# Minibinder mutations against an EthD domain-containing protein

The target is an EthD domain-containing protein from Microbacteriaceae.

Target sequence: MSAETPSDTHTKDAKMTDAVTPDLQAESALAIRESLITLVNSVDGRDDEFRTWYWGTHVQEVLALPGFIGARTLRLSEEPGGAAPFRYATIYEVEGSASDARNRMFSSGLSTSDAMDLSAMIVAPFTPSAV

Starting binder sequence: RRRRRRRVSRREIREILRELAAIVGANGPAVRFFREYYQSMGPEQFLRLIKQFLAQQLRRVRDRRLRRRMRRLLRKVERLLRRF

Predicted complex (target, then binder):
């Protein structure tokens, strides 16, 4: 069996390989900011049309607005119609106030889609919590 | 250049919201959403979303009296949208 000579070297390489950590720390520093969270549905039977527009156009339009840094798009992982009334969520990371970002989102004349169900939607600002 | 059509007033927007609430219920989630955010939307975006909402409701609602009220409101919204 060979010399496992670089045991300490492997540990150091792992620490130095964590050089990606500065990128994560930069994102973490930006992530101390507020989030704007949306919960929405597609119109029944129009999910493909909705996803094409929502992910391909709408989220990109929002990200082009001042103060929107990033978006995490999510789809419900369980059967629709249970206790979870929304099939789609987006978490937007924003600079400054998420309430102000929401105002910019609504005032900017973004495109709409007939496949987006307007009977119930949540668009709400969230602040980081220490607890 | 000013057009012969005047801009949609805040009073007109509040009237649309009140009429919608009378038709579909003031405590429903859509009315709560519009009531919370109509001022930040501005009149054109608000009216476009109300139009879309009414069209969606007309596909679901069977009650003839409710449908008639929704169509009347939809026509009013469409007239206001022509000002833009």
């Amino acid at each position: 069996m060979s010399a496992e000579t670089p045991s300490d070297t492997h540990t150091k390489d792992a620490k130095m390989t964590d050089a990606v950590t500065p990128d994560l720390q930069a994102e973490s520093a930006l992530a101390i900011r507020e989030s704007l969270i949306t919960l929405v549905n597609s119109v029944d039977g129009r999910d493909d049309e909705f996803r094409t527009w929502y992910w391909g156009t709408h989220v990109q339009e929002v990200l082009a607005l001042p103060g929107f840094i990033g978006a995490r798009t999510l789809r419900l992982s369980e059967e629709p119609g249970g206790a979870a009334p929304f099939r789609y969520a987006t978490i937007y990371e924003v600079e400054g106030s998420a309430s102000d970002a929401r105002n910019r989102m609504f005032s900017s004349g973004l495109s709409t889609s007939d496949a987006m169900d307007l009977s119930a939607m949540i668009v709400a600002p969230f602040t980081p919590s220490a607890v | 250049r000013r057009r012969r059509r005047r801009r949609v007033s805040r009073r007109e927007i509040r009237e649309i919201l009140r009429e919608l609430a009378a038709i579909v219920g003031a405590n429903g989630p859509a009315v709560r959403f519009f009531r919370e955010y109509y001022q930040s939307m501005g009149p054109e975006q608000f009216l476009r979303l109300i139009k879309q909402f009414l069209a969606q409701q007309l596909r679901r609602v069977r009650d003839r009296r409710l449908r008639r009220r929704m169509r009347r409101l939809l026509r009013k919204v469409e007239r206001l949208l022509r000002r833009f």

All structures and binding effects described here come from computational prediction, not from laboratory tests.

## 1. S40G/Q56M

The starting binder is the first template. Its Ser40, in helix 2, rests against the target's Asn103. Its Gln56, in helix 3, touches target Val43 and hydrogen-bonds to the backbone of Met116 and Leu118.

Versus the template, S40G/Q56M is predicted to bind far worse, and no reliable pose emerges. Methionine cannot replace the amide's hydrogen bonds, and glycine may loosen the helix, so either could be responsible.

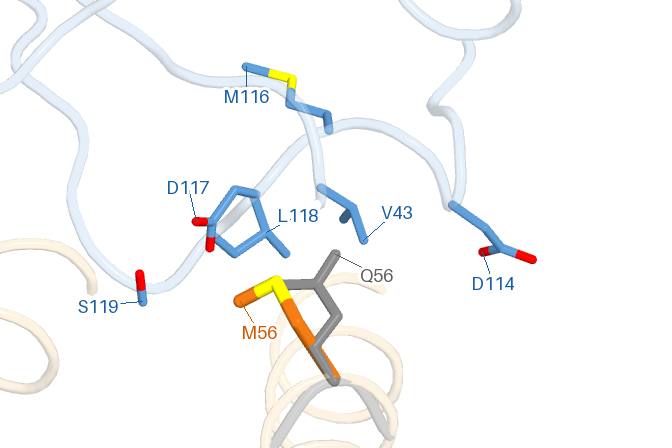
Q56M laid onto the template's pose near target Val43, Met116 and Leu118, with the old side chain gray, the new one orange and target residues blue. The close-ups each come from a single predicted structure, whose polar contacts are dashed; the description keeps to bonds found in a majority of the models.

## 2. M41Y

Binder Met41, in the loop between helices 2 and 3, lies against the target's Phe106.

The binder bearing M41Y is expected to engage the target far less tightly than the template does. Its placement is uncertain, but a rigid ring may not fit where flexible methionine does.

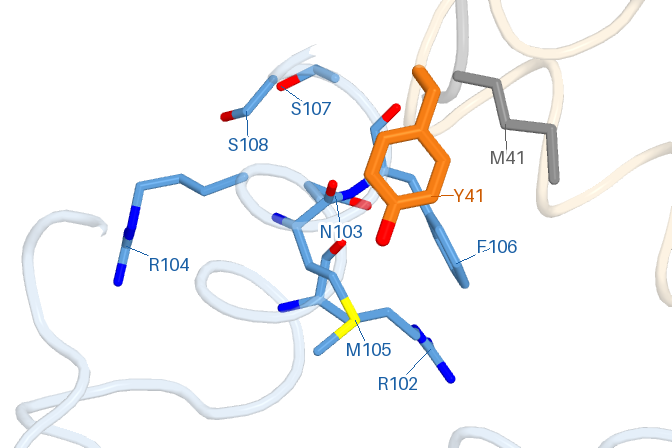
M41Y laid onto the template's pose, with target residues Arg102 through Ser108.

## 3. S40M/Q45M

Binder Ser40 touches target Asn103, while binder Gln45, in helix 3, only grazes Phe106, Gly109, Leu110 and Thr112.

In the prediction, this variant performs on par with the template, which stays in place. Met40 reaches both Asn103 and Phe106 on the target, and Met45 settles against Gly109. There seems to be room for methionine, without a net benefit from this pair.

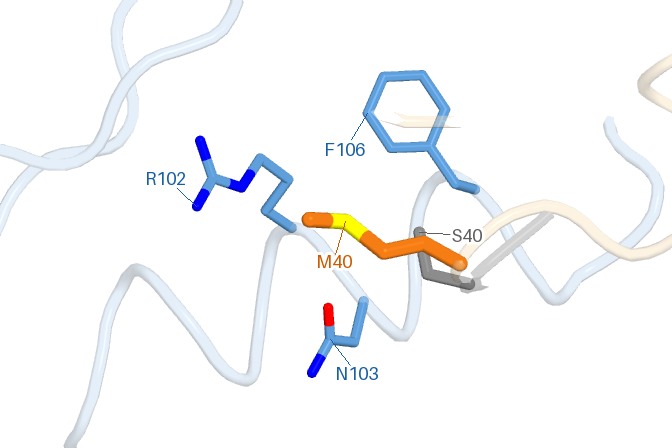
S40M beside target Arg102, Asn103 and Phe106.

## 4. Y37D/R48K

Binder Tyr37, in helix 2, lies against the target's Arg102 and Phe106, hydrogen-bonding to Arg102 and the Val123 backbone. Binder Arg48, in helix 3, hydrogen-bonds to the backbone of target Leu110.

Y37D/R48K is likely a far poorer binder than the template, and the model cannot place it with confidence. Aspartate puts a charge near a nonpolar ring and lysine has less reach than arginine, but their effects cannot be separated.

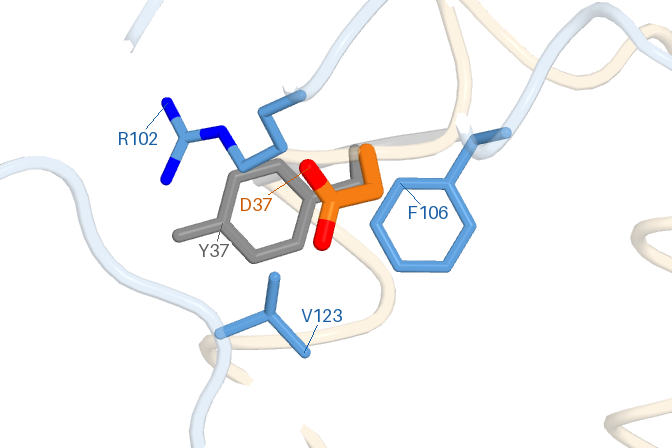
Y37D with target Arg102, Phe106 and Val123.

## 5. G42N

Gly42, in the binder's loop after helix 2, has no lasting contact with the target.

Compared with the template, G42N is predicted to bind far better, and it becomes the new template. Asn42 forms a backbone-to-backbone hydrogen bond with target Phe106 and touches Ser107 and Gly109. Binder Phe33 now reaches target Val123, and binder Gln45 gains contact with Gly109 and a hydrogen bond to the Leu110 backbone. Asparagine tolerates many turn conformations usually filled by glycine, so it may preserve the loop while adding surface.

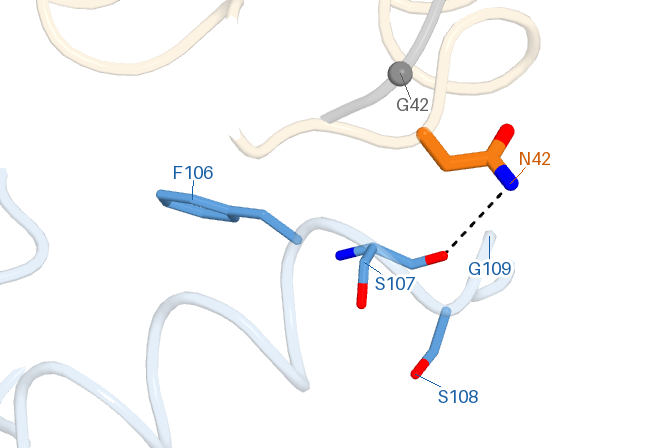
G42N beside target Phe106, Ser107, Ser108 and Gly109.

## 6. F33L/N42K

Binder Phe33, in helix 2, covers the target's nonpolar Phe106, Met121 and Val123. Binder Asn42 holds its contacts with target Phe106, Ser107 and Gly109.

The binder with both mutations is modelled as engaging the target much less tightly than the template. Leu33 retains only Phe106, Lys42 makes no stable contact, and binder Gln56 stops packing against target Leu118. Undoing the helpful asparagine probably accounts for part of the drop.

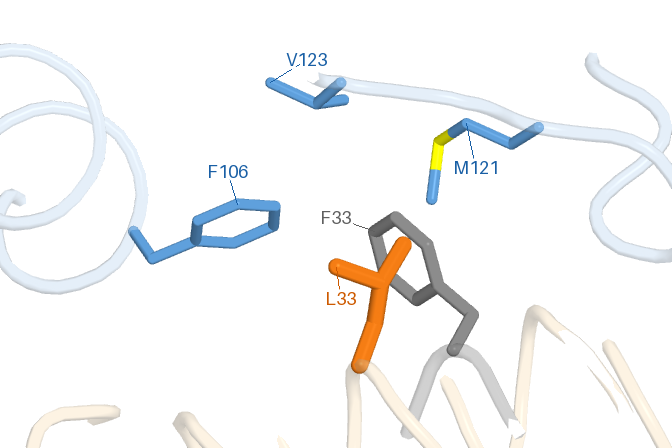
F33L with target Phe106, Met121 and Val123.

## 7. F33L/Y37E

The same Phe33 substitution now accompanies one at binder Tyr37, whose ring touches the target's Arg102 and Phe106.

Against the target, this variant is predicted to perform worse than the template. Leu33 keeps all three nonpolar partners and adds Arg102, while Glu37 forms a salt bridge with that arginine. However, binder Asn42 loses its bond to target Phe106 and its contact with Ser107. The new charge pair apparently cannot offset the smaller side chains and disturbed loop.

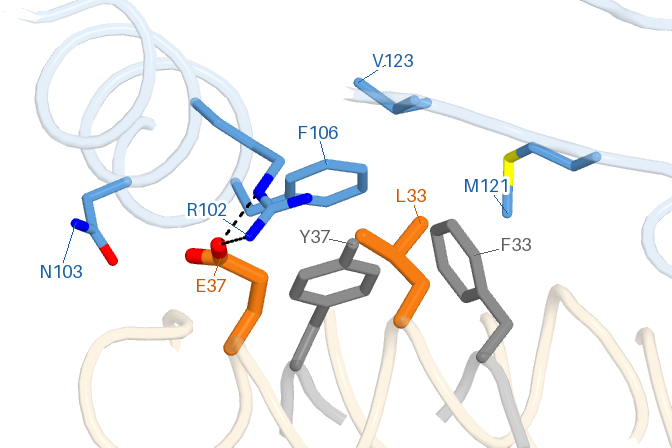
F33L and Y37E with target Arg102, Asn103, Phe106, Met121 and Val123.

## 8. M41I/F53M

Binder Met41 touches target Phe106, and binder Phe53, in helix 3, lies across Leu118 and Ser119.

M41I/F53M likely makes a much poorer binder than the template. Ile41 still meets Phe106, but Met53 keeps only Leu118, and binder Asn42 leaves target Gly109. Both replacements are hydrophobic, which suggests that shape matters at one or both sites.

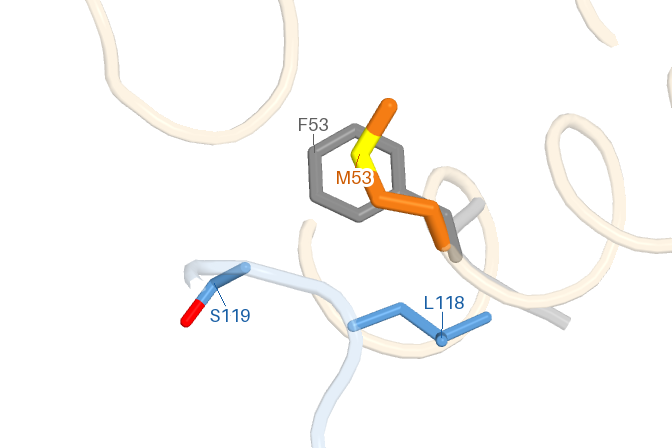
F53M beside target Leu118 and Ser119.

## 9. S40I/Q45N

In the current template, Ser40 only brushes the target's Asn103, Phe106 and Ser107. Binder Gln45 touches target Gly109 and hydrogen-bonds to the Leu110 backbone.

Versus the template, S40I/Q45N has better predicted binding and is carried forward. Ile40 packs against Asn103 and Phe106, and Asn45 keeps both of glutamine's interactions. Binder Asn42 trades target Gly109 for Ser108, and binder Gln52 loses a hydrogen bond to the Ser113 backbone. Extra nonpolar packing with a shorter amide is a plausible explanation, though neither mutation is tested alone.

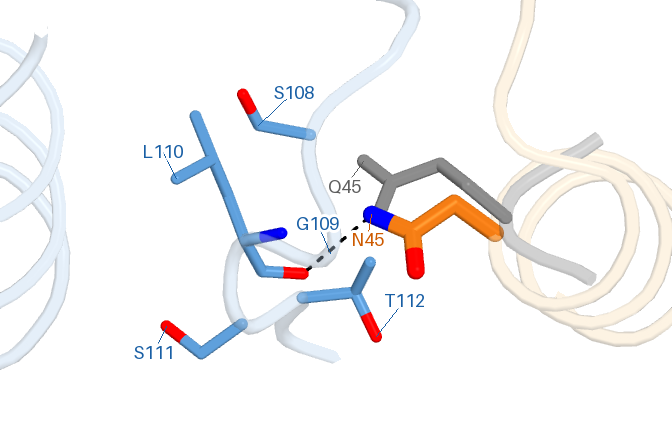
Q45N with target residues Ser108 through Thr112.

## 10. L49M/Q52I

In helix 3 of the binder, Leu49 touches the target's Thr112 and Leu118, while Gln52 hydrogen-bonds to Thr112.

The binder bearing L49M/Q52I is expected to engage the target more tightly than the template does, so it takes over. Met49 contacts target Leu118 and Met121, and Ile52 contacts Asp114 and Leu118. Binder Gln56 stops packing on Leu118 but gains a hydrogen bond to the Asp114 backbone. Together, the mutations probably enclose Leu118 in a better-fitting nonpolar patch.

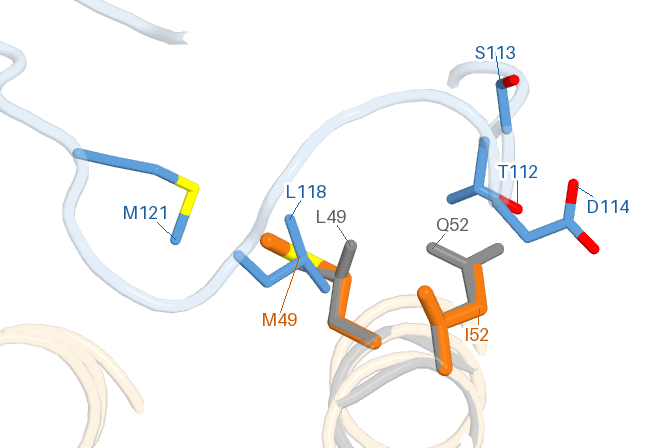
L49M and Q52I with target Thr112, Ser113, Asp114, Leu118 and Met121.

## 11. F33I/M49D

Binder Phe33 and Met49 share the target's Met121. The former also covers Phe106 and Val123, and the latter Leu118.

This variant performs far worse than the template in the prediction, with no dependable pose. Burying aspartate among hydrophobic residues is probably costly, and losing the aromatic ring may add to that.

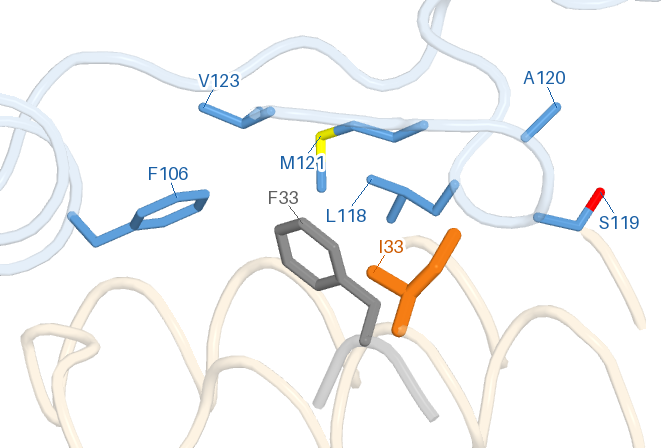
F33I with target Phe106, Leu118 through Met121, and Val123.

## 12. P29Y/F53W

Binder Pro29, in helix 2, touches target Ala120, while binder Phe53 spans Leu118 and Ser119.

P29Y/F53W is likely a far weaker binder than the template. Tyr29 touches target Ser119, Ala120 and Met121 and hydrogen-bonds to the Met121 backbone, but Trp53 keeps only Leu118. Binder Ala30 loses its packing and backbone hydrogen bond with target Ser119, and binder Phe33 loses Val123. The larger rings may push helix 2 out of position.

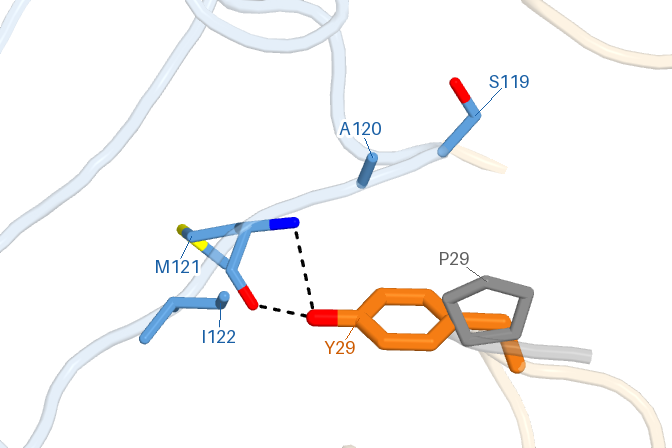
P29Y with target Ser119, Ala120, Met121 and Ile122.

## 13. P29S/F53S

Binder Pro29 and Phe53, which flank the target's Leu118–Ala120 stretch, both become serine.

Relative to the template, the pair is predicted to bind worse. Ser29 hydrogen-bonds to the target's Ser119 backbone, while Ser53 scarcely reaches Leu118. Again binder Ala30 loses target Ser119 and binder Phe33 loses Val123, so excess bulk is apparently not the only way to disturb this region.

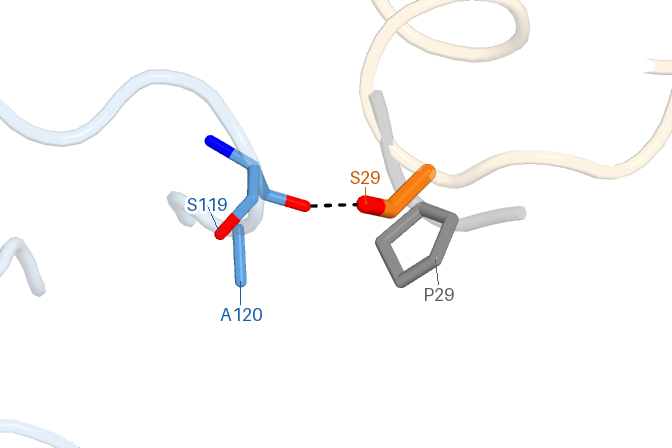
P29S beside target Ser119 and Ala120.

## 14. Y37N/R82D

Binder Tyr37 touches target Phe106 and both packs against and hydrogen-bonds to Arg102. Binder Arg82, in helix 4, has no regular target partner.

The binder carrying Y37N/R82D is modelled as engaging the target about as tightly as the template, which is retained. Asn37 touches only Phe106, Asp82 stays uninvolved, and binder Phe33 loses target Val123. Tyrosine's hold on Arg102 thus seems dispensable here, although the contacts do not explain why these losses cost so little.

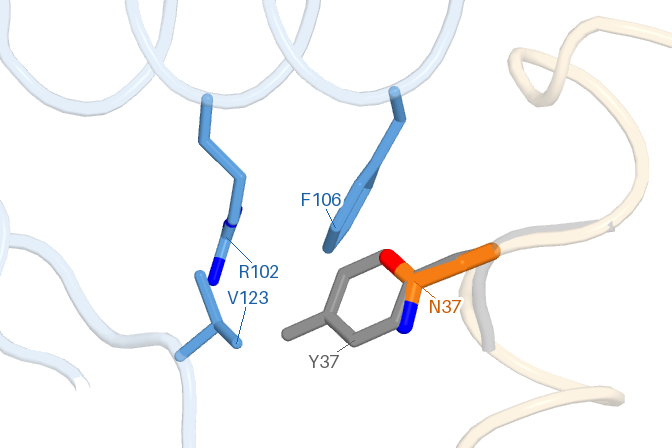
Y37N with target Arg102, Phe106 and Val123.

## 15. F53V

Binder Phe53, resting on the target's Leu118 and Ser119, is now changed alone.

Against the target, F53V is predicted to perform far worse than the template. Val53 keeps only Leu118. Binder Pro29 picks up target Ser119, but binder Phe33 loses Val123, Met49 loses Met121, and Gln56 loses its bond to the Asp114 backbone. This suggests that the phenyl ring also helps seat its neighbors.

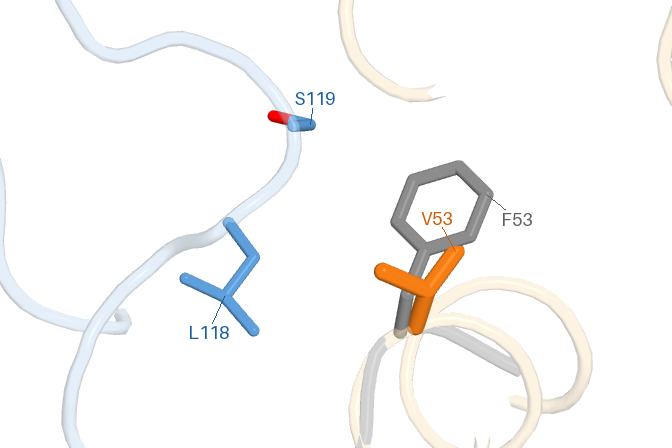
F53V beside target Leu118 and Ser119.

## 16. F33K/F53H

Binder Phe33 covers the target's Phe106, Met121 and Val123, and binder Phe53 covers Leu118 and Ser119.

F33K/F53H likely gives a much poorer binder than the template, and the pose moves. Lys33 hydrogen-bonds to the backbone of target Ser119 and Met121, while His53 touches only Ser119. Binder Glu36 gains a salt bridge with target Arg102, but binder Pro29 and Ala30 lose their contacts. The new polar bonds seem a poor substitute for hydrophobic packing.

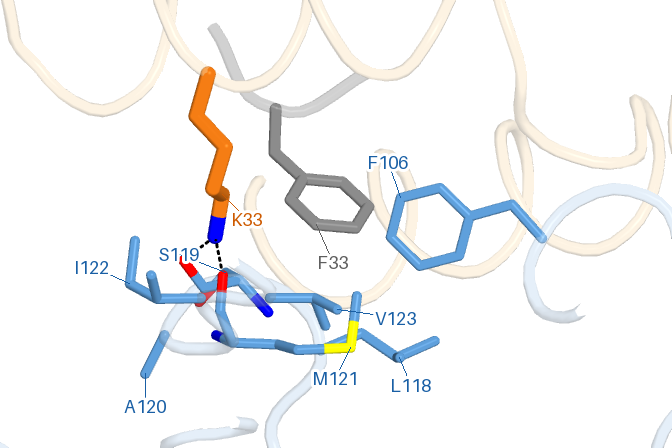
F33K with target Phe106 and Leu118 through Val123.

## What this target wants from a binder

The best design is variant 10, which combines S40I, G42N, Q45N, L49M and Q52I. It has a confidently modelled interface and is predicted to bind far better than the start.

Final sequence: RRRRRRRVSRREIREILRELAAIVGANGPAVRFFREYYQIMNPENFLRMIKIFLAQQLRRVRDRRLRRRMRRLLRKVERLLRRF

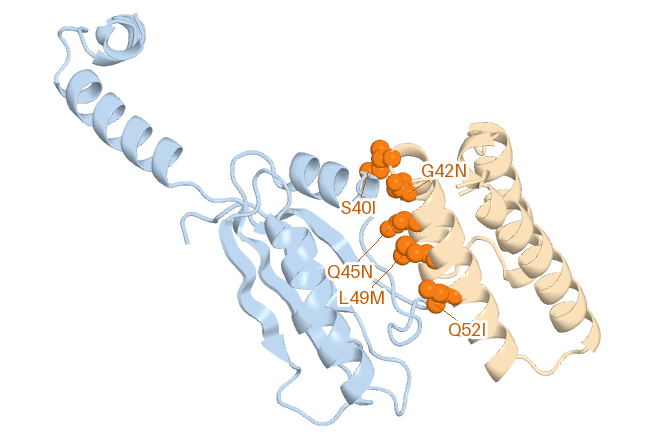
The final complex, with the target pale blue, the binder pale orange and side chains that differ from the start as orange spheres.

The predictions favor nonpolar cover for two target patches. Binder Phe33, Ile40 and Met41 surround target Phe106, while binder Met49, Ile52 and Phe53 surround Leu118. Phe33 and Met49 link the patches through target Met121. Every variant replacing Phe33, Met41 or Phe53 fares worse, though only M41Y and F53V isolate the effect.

They also favor hydrogen bonds to the target's backbone. Binder Asn42, the clearest single gain, bonds to target Phe106 through its own backbone, as binder Ala30 does to Ser119. The amide of binder Asn45 serves target Leu110, and that of binder Gln56 serves Asp114, Met116 and Leu118. Binder position 37 appears to accept either tyrosine or asparagine.

The predictions argue against a large ring at binder position 41 and against resizing Phe53. On evidence from paired mutations, they also disfavor replacing Pro29 or placing charges at positions 33, 37, 42 and 49, even where a new salt bridge forms.